User: How does this nanobody sit on its target, a carrier domain-containing protein from Bordetella genomosp. 5?

Target: MGAPYRGSSAEAVFFVMSDIPTSDAVRHRIAALLEAEFGISAAALLADTAFTEIDSKFDSLALLEVQFLLEAEYKIEFPTMQPGDVLPVNVSELAAIVLERMQAHG

Starting binder: QVQLVESGGGLVQPGGSLRLSCAASGFPNSGYIVNWYRQVPGQGLEWVTSISFHGLAMYADSVKGRFTVSRDNPKSTVSLQMNSLKPEDTGVYYCMAHWIFSDEHEHWGQGTQVTVSS

The predicted pose of the binder on its target:
């Protein structure tokens, strides 16, 4: 009755595995966060409309602001931008980076 | 309504300093970037610096190391500290704000004159 009930390895492994979100869950979480922070409709973001079509002035400073928020939300670090790097163009591309960084913790 | 008001301009000798302020009102949430532009006599508008809501800043090469932009979000103000001023910094300085993820038009202040002259 005692100790093995609460500390089983199977429960710990299952809990860790069940905490990894799907790509679609990450997309929806990002859209909700950006809607709350910036007032943009989550529907427009979820349609994968390009950020530069939503905001013709969207640039590297705007992207850094978005990355700052996502790093805090997911406790990750985005790759450092290098000259010539292609910026993520929509929510799906952001979600792919976030998911990759969440999985590459070690 | 959304409004921006610049202040702090004036006449200063070369090598001197000025601190400009941009007071923002009517902005409904946190997602706006503030930019400083200047209108140099005989030239078009020139971008000087930009600052994001969380304080990430970018500078034109001509002002790096001499100018510092900062913001005080509780007071809805952005400041531009201008050191080591040169005659070529003379112009009308405008702040401009826009939201990230918005295609609404930019909001501009009326400008403040900076004159660097002996």
């Amino acid at each position: 009755m005692g100790a093995p009930y609460r500390g089983s390895s199977a429960e710990a492994v299952f809990f860790v595995m069940s905490d990894i979100p799907t790509s679609d869950a990450v997309r929806h979480r990002i859209a909700a966060l950006l809607e709350a922070e910036f007032g943009i409709s989550a529907a427009a973001l979820l349609a994968d409309t390009a950020f530069t079509e939503i905001d013709s002035k969207f640039d590297s400073l705007a992207l850094l602001e978005v990355q700052f928020l996502l790093e805090a939300e997911y406790k990750i670090e985005f790759p450092t931008m290098q000259p010539g790097d292609v910026l993520p163009v929509n929510v799906s591309e952001l979600a792919a980076i976030v998911l990759e960084r969440m999985q590459a913790h070690g | 309504q959304v409004q921006l008001v610049e202040s702090g301009g004036g006449l200063v000798q070369p090598g001197g300093s000025l601190r400009l302020s941009c007071a923002a009102s009517g902005f409904p949430n946190s997602g706006y970037i503030v930019n400083w532009y200047r209108q140099v006599p005989g030239q078009g508008l020139e971008w000087v610096t930009s600052i994001s809501f969380h304080g990430l800043a970018m500078y034109a090469d001509s002002v790096k190391g001499r100018f510092t932009v900062s913001r005080d979000n509780p007071k809805s103000t952005v400041s531009l500290q201008m050191n080591s001023l040169k005659p070529e910094d003379t112009g009308v300085y405008y702040c401009m704000a826009h939201w990230i993820f918005s295609d609404e038009h930019e909001h501009w202040g009326q400008g403040t004159q900076v004159t660097v002259s002996s």

Reply: Its CDR3 residues Ile100 and Phe101 lie among mostly hydrophobic target side chains. CDR2 meets the target helix bearing Leu61 and Glu65, and CDR1 reaches target Glu37. Numbering is sequential along each chain. All structures and binding effects here are computed, not measured.

User: Binder Ser30 hydrogen-bonds to target Glu37. Would Ser30 to Arg make binding worse or better?

Reply: Better, by prediction, so this becomes the parent sequence for the next round. Arg30 bonds to the backbone of target Ala36 instead, and its charge may suit nearby Glu37.

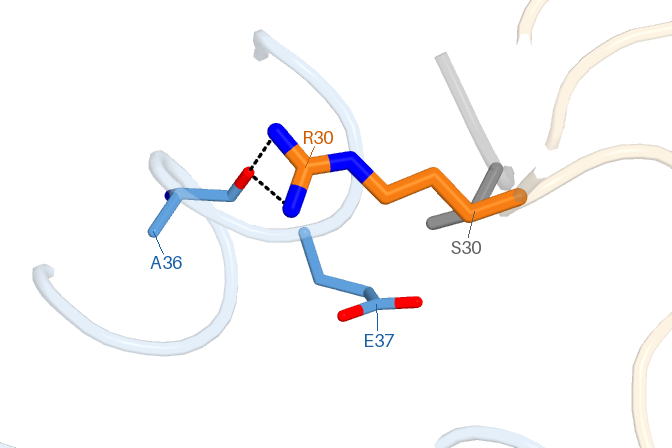
Ser30 to Arg, old side chain gray and new orange, with target Ala36 and Glu37 in blue. The close-ups each come from a single predicted structure, whose polar contacts are dashed; the text goes by what most predictions agree on, which may be fewer bonds.

User: Asp103 hydrogen-bonds to target Ser56, near the like-charged Asp55. Can Asp103 to Asn be considered beneficial?

Reply: No, it is predicted to be inconsequential, and the parent sequence stays. Asn103 keeps the Ser56 bonds and adds one to target Ile54's backbone, so the repulsion may cost little.

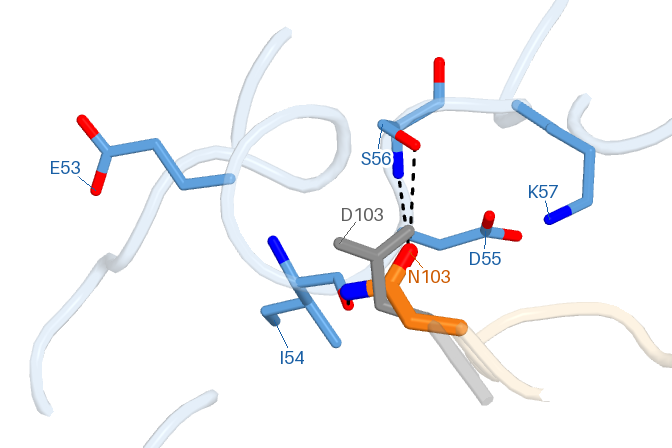
Asp103 to Asn, with target Ile54, Asp55 and Ser56.

User: Ile33 rests on target Leu61 and Ala62, while Phe53 grazes Glu65 and Trp99 grazes Asp55. Does binding drop after Ile33 to Ala, Phe53 to Leu and Trp99 to Phe?

Reply: Yes, predicted binding drops. All three replacements make only faint contact, though binder His98 gains a hydrogen bond to target Asp55. Lost Ile33 packing is a plausible cause, but is not isolated.

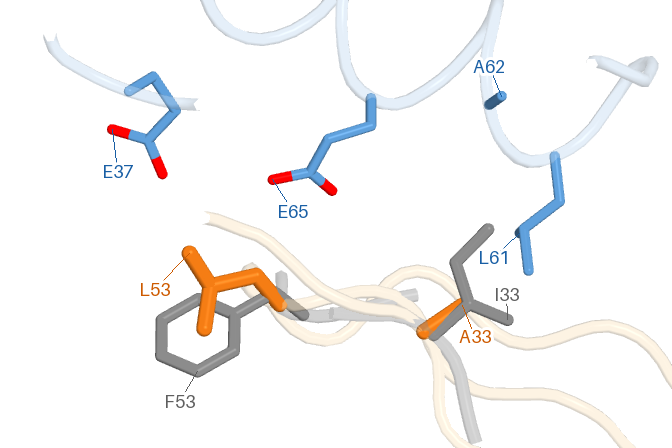
Ile33 to Ala and Phe53 to Leu, with target Glu37, Leu61, Ala62 and Glu65.

User: Phe101 nestles among target Leu34, Phe38, Ile40, Phe51, Ile54, Phe58 and Val66. Would Phe101 to Tyr weaken or strengthen binding?

Reply: It is predicted to weaken it greatly, and no reliable pose emerges. This oily pocket probably cannot accommodate the added hydroxyl.

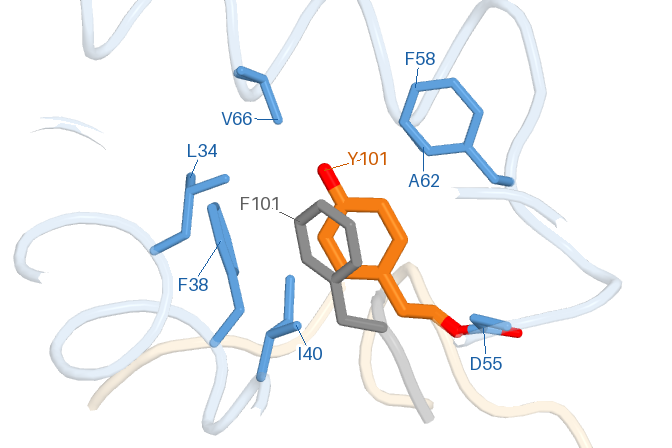
Phe101 to Tyr, with target Leu34, Phe38, Ile40 and Phe58.

User: Ser52 touches target Leu61 and hydrogen-bonds to Glu65. Is Ser52 to Asp helpful?

Reply: No, it is modelled as highly detrimental, with the binder's placement uncertain. A carboxylate here would likely repel Glu65.

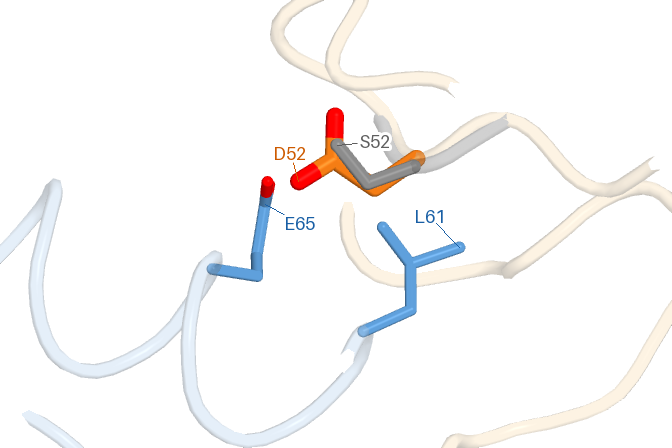
Ser52 to Asp, overlaid on the earlier pose, with target Leu61 and Glu65.

User: Met58 contacts target Leu61, His98 contacts target Lys57, and Phe101 fills the pocket. Does binding fall with Met58 to Phe, His98 to Tyr and Phe101 to Lys?

Reply: Yes, predicted binding falls steeply, leaving no dependable pose. Burying lysine's charge could explain it, though the other mutations may contribute.

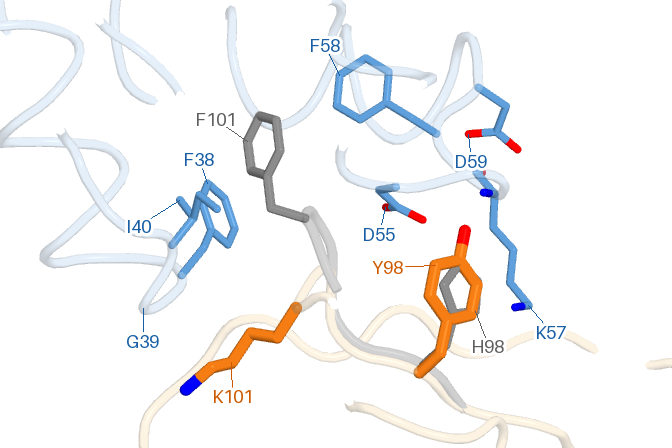
Phe101 to Lys and His98 to Tyr on the earlier pose, with target Phe38, Asp55 and Lys57.

User: In that same pocket, would Phe101 to Arg alone be worse or better?

Reply: Far worse, in the prediction, with no trustworthy contacts to describe. Arginine's flat but charged tip seems a poor substitute for a nonpolar ring.

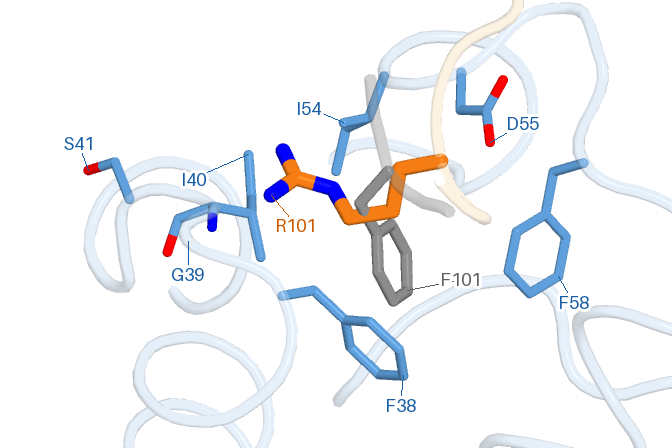
Phe101 to Arg on the earlier pose, with target Phe38, Ile40 and Phe58.

User: His54 hydrogen-bonds to target Glu65 and leans on Phe68, while Glu106 forms a salt bridge with target Lys57. Are His54 to Asp and Glu106 to Asn beneficial alongside Phe101 to Gly in the pocket?

Reply: No, they are predicted to be very harmful, and the pose is unresolved. An emptied pocket, repulsion from Glu65 and a lost salt bridge could all contribute.

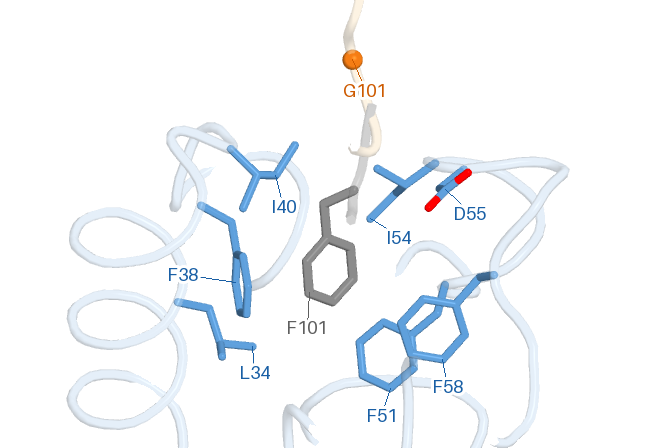
Phe101 to Gly on the earlier pose, with target Leu34, Phe38, Phe51 and Phe58.

User: Tyr32 has no consistent target contact. Does binding go down after Tyr32 to Ser?

Reply: No, predicted binding goes up, and Ser32 joins the parent sequence. It has no consistent contact either, but binder Arg30 gains a salt bridge to target Glu37. The smaller residue may let CDR1 settle differently.

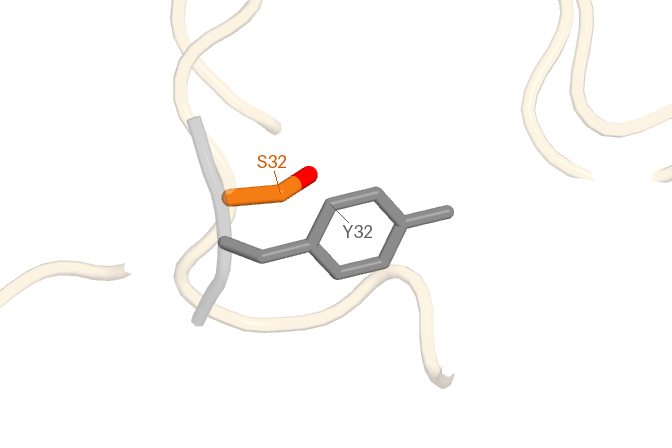
Tyr32 to Ser, with no target residue close enough to draw.

User: Ser50 just brushes target Leu61. Would Ser50 to Met hurt or help?

Reply: It is expected to hurt badly, and the binder has no convincing placement. There is probably too little room for methionine.

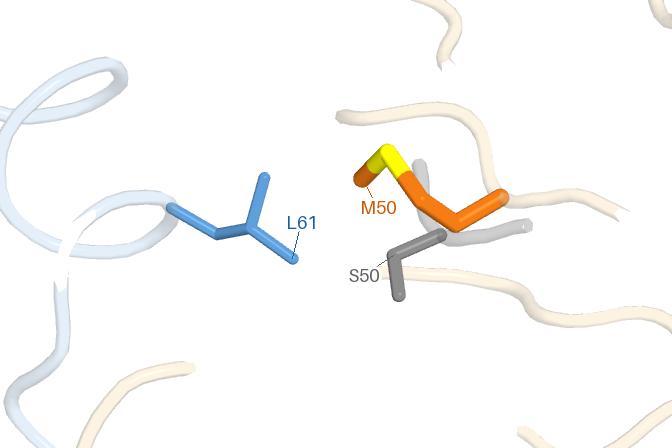
Ser50 to Met, with target Leu61.

User: Gly31 lightly touches target Phe38. Can Gly31 to Met count as an improvement?

Reply: No, it is detrimental to modelled binding. Met31 lies against target Glu37, Phe38 and Leu69, so the contacts do not explain the loss. Perhaps the loop benefits from glycine's flexibility.

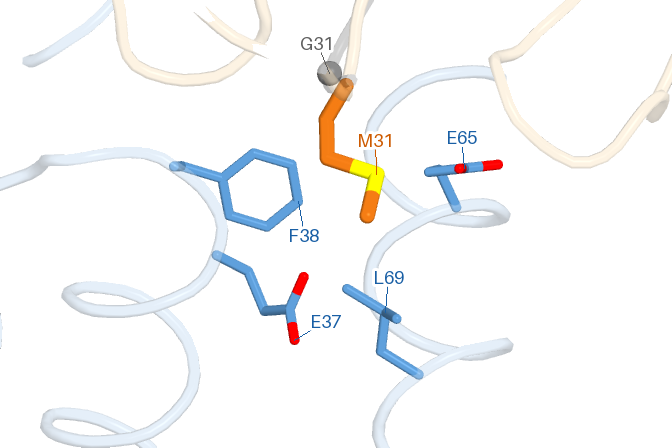
Gly31 to Met, with target Glu37, Phe38 and Leu69.

User: His98 meets target Lys57, Ser102 skims target Asp55, and Ile100 presses against target Phe38, Phe58, Ala62 and Glu65. Does binding decline with His98 to Gln, Ile100 to Met and Ser102 to Tyr?

Reply: Yes, computed binding declines sharply, with no clear pose. Changing both neighbours of Phe101 may spoil CDR3's fit, but no single mutation can be blamed.

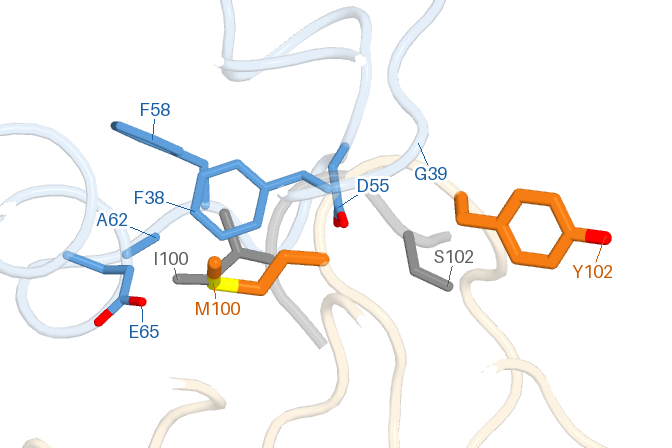
Ile100 to Met and Ser102 to Tyr, with target Phe38, Asp55, Phe58 and Ala62.

User: Would Phe101 to Lys, alone in the hydrophobic pocket, make binding worse or better?

Reply: Far worse, by prediction, with no reliable pose. This mutation is damaging even by itself, presumably because it trades aromatic packing for a buried charge.

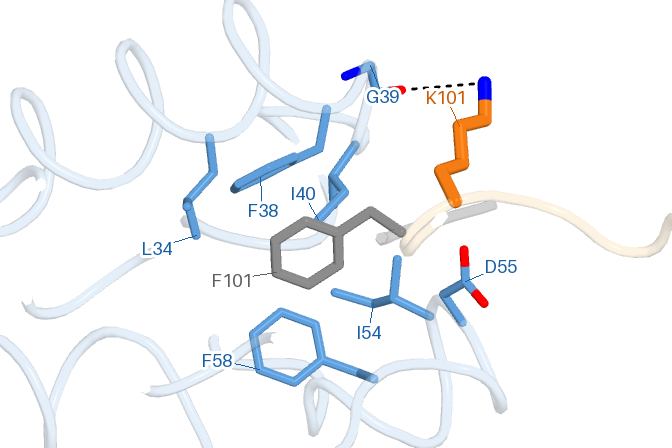
Phe101 to Lys, with target Leu34, Phe38, Ile40 and Phe58.

User: His54 sits against target Glu65 and Phe68. Is His54 to Ile beneficial?

Reply: No, it is predicted to be strongly detrimental, leaving the pose in doubt. Isoleucine's side chain cannot hydrogen-bond to Glu65, which likely matters.

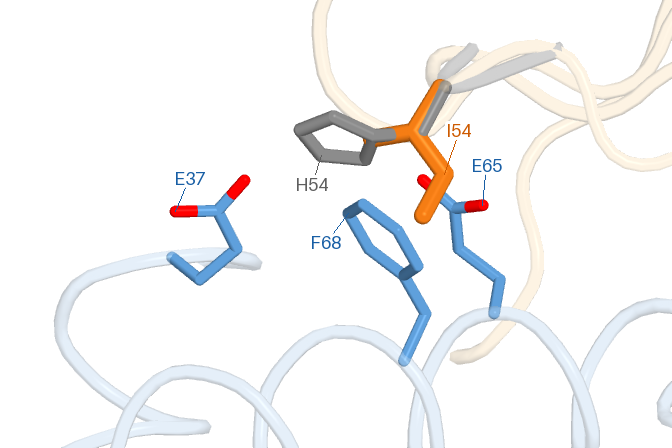
His54 to Ile on the earlier pose, with target Glu37, Glu65 and Phe68.

User: Arg30 pairs with target Glu37, while Ser50 and Ser102 graze target Leu61 and Asp55, respectively. Does binding drop after Arg30 to Leu, Ser50 to Gly and Ser102 to Asp?

Reply: No, predicted binding rises, and all three enter the parent sequence. Leu30 has no stable contact, Gly50 still grazes Leu61, and Asp102 brushes target Asp55 and Lys57. Binder Met58 gains packing against target Leu64, and binder Asp103 against Asp55 and Ser56, while binder Glu106 loses its packing against Lys57. The binder may seat more snugly, though no mutation earns individual credit.

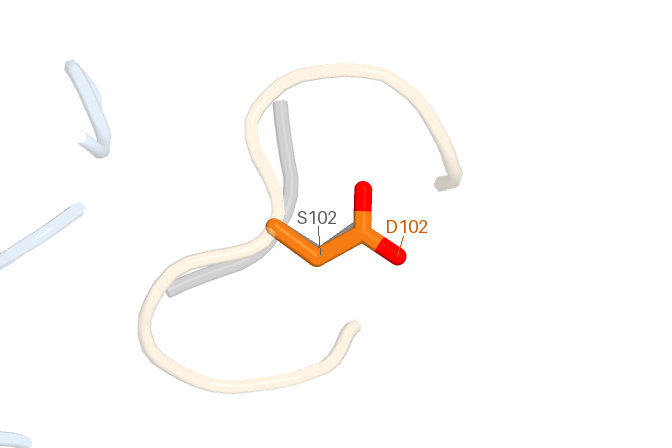
Ser102 to Asp, with no target residue near enough to draw.

User: Ser32 skims target Phe38, His54 bonds to target Glu65, and Ala57 skims target Leu61. Would Ser32 to Val, His54 to Ala and Ala57 to Met be worse or better?

Reply: Far worse, as modelled, and the pose changes. Val32 has no lasting contact, Ala54 touches target Glu37 and bonds to it through its own backbone, and Met57 grazes target Ala72. Losing histidine's hold on Glu65 may contribute.

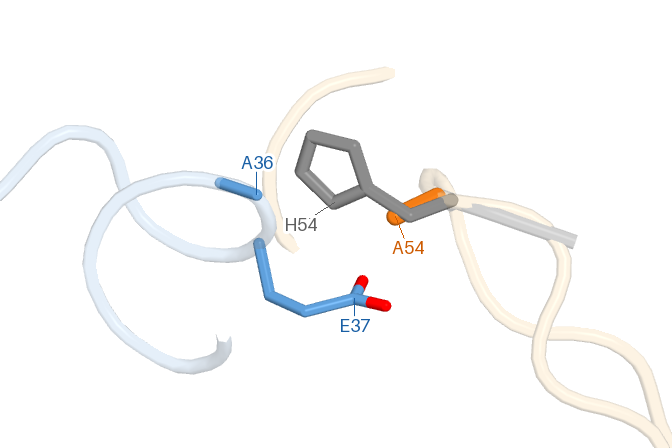
His54 to Ala, with the old binder overlaid on the new pose, beside target Ala36 and Glu37.

User: Ile33 rests on target Leu61 and Ala62, while Ser52 and His54 bond to target Glu65. Can Ile33 to Pro, Ser52 to Phe and His54 to Leu be regarded as beneficial?

Reply: No, the predicted harm is large, and no credible pose remains. Both side-chain partners of Glu65 are removed, and proline may distort CDR1, but these effects cannot be separated.

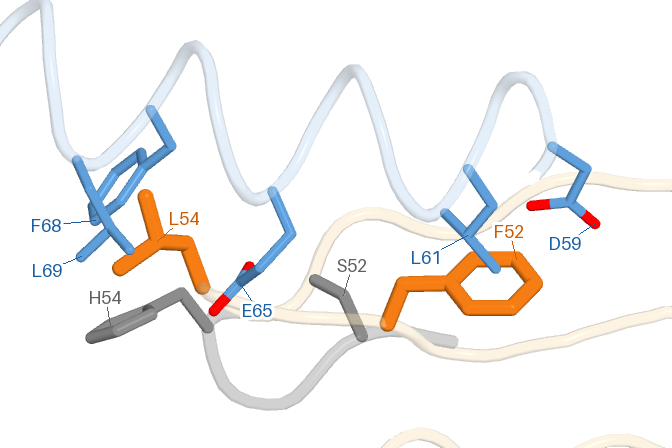
His54 to Leu and Ser52 to Phe on the earlier pose, with target Leu61, Glu65 and Phe68.

User: Which design ranks highest overall?

Reply: The one carrying Leu30, Ser32, Gly50 and Asp102, which is predicted to bind far better than the start, with a confidently modelled interface.

Final binder: QVQLVESGGGLVQPGGSLRLSCAASGFPNLGSIVNWYRQVPGQGLEWVTGISFHGLAMYADSVKGRFTVSRDNPKSTVSLQMNSLKPEDTGVYYCMAHWIFDDEHEHWGQGTQVTVSS

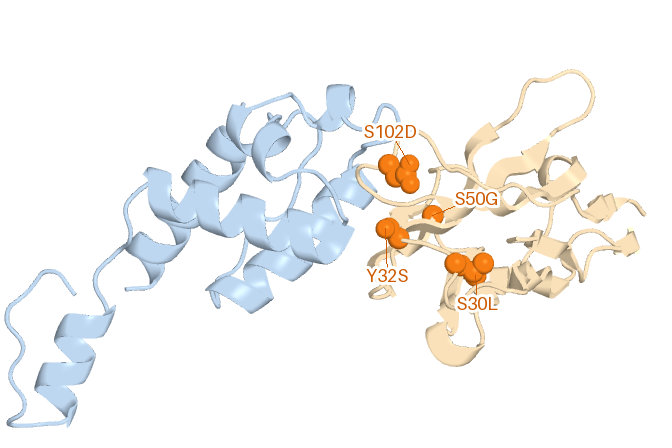
The final complex, target pale blue and binder pale orange, with side chains that differ from the start as orange spheres.

User: What does this target want from a binder?

Reply: The predictions favor Phe101 in the hydrophobic pocket, with Ile100 beside it, and the hydrogen-bonding Ser52 and His54 facing target Glu65. Nonpolar Ile33, Leu56 and Met58 cover the target helix around Leu61 and Leu64, while His98 and the acidic Asp103 and Glu106 engage target Lys57. They also favor small residues at binder positions 31, 32 and 50. They argue against a hydroxyl or positive charge at 101, an acid at 52, an aliphatic residue at 54, and bulk at 31 or 50.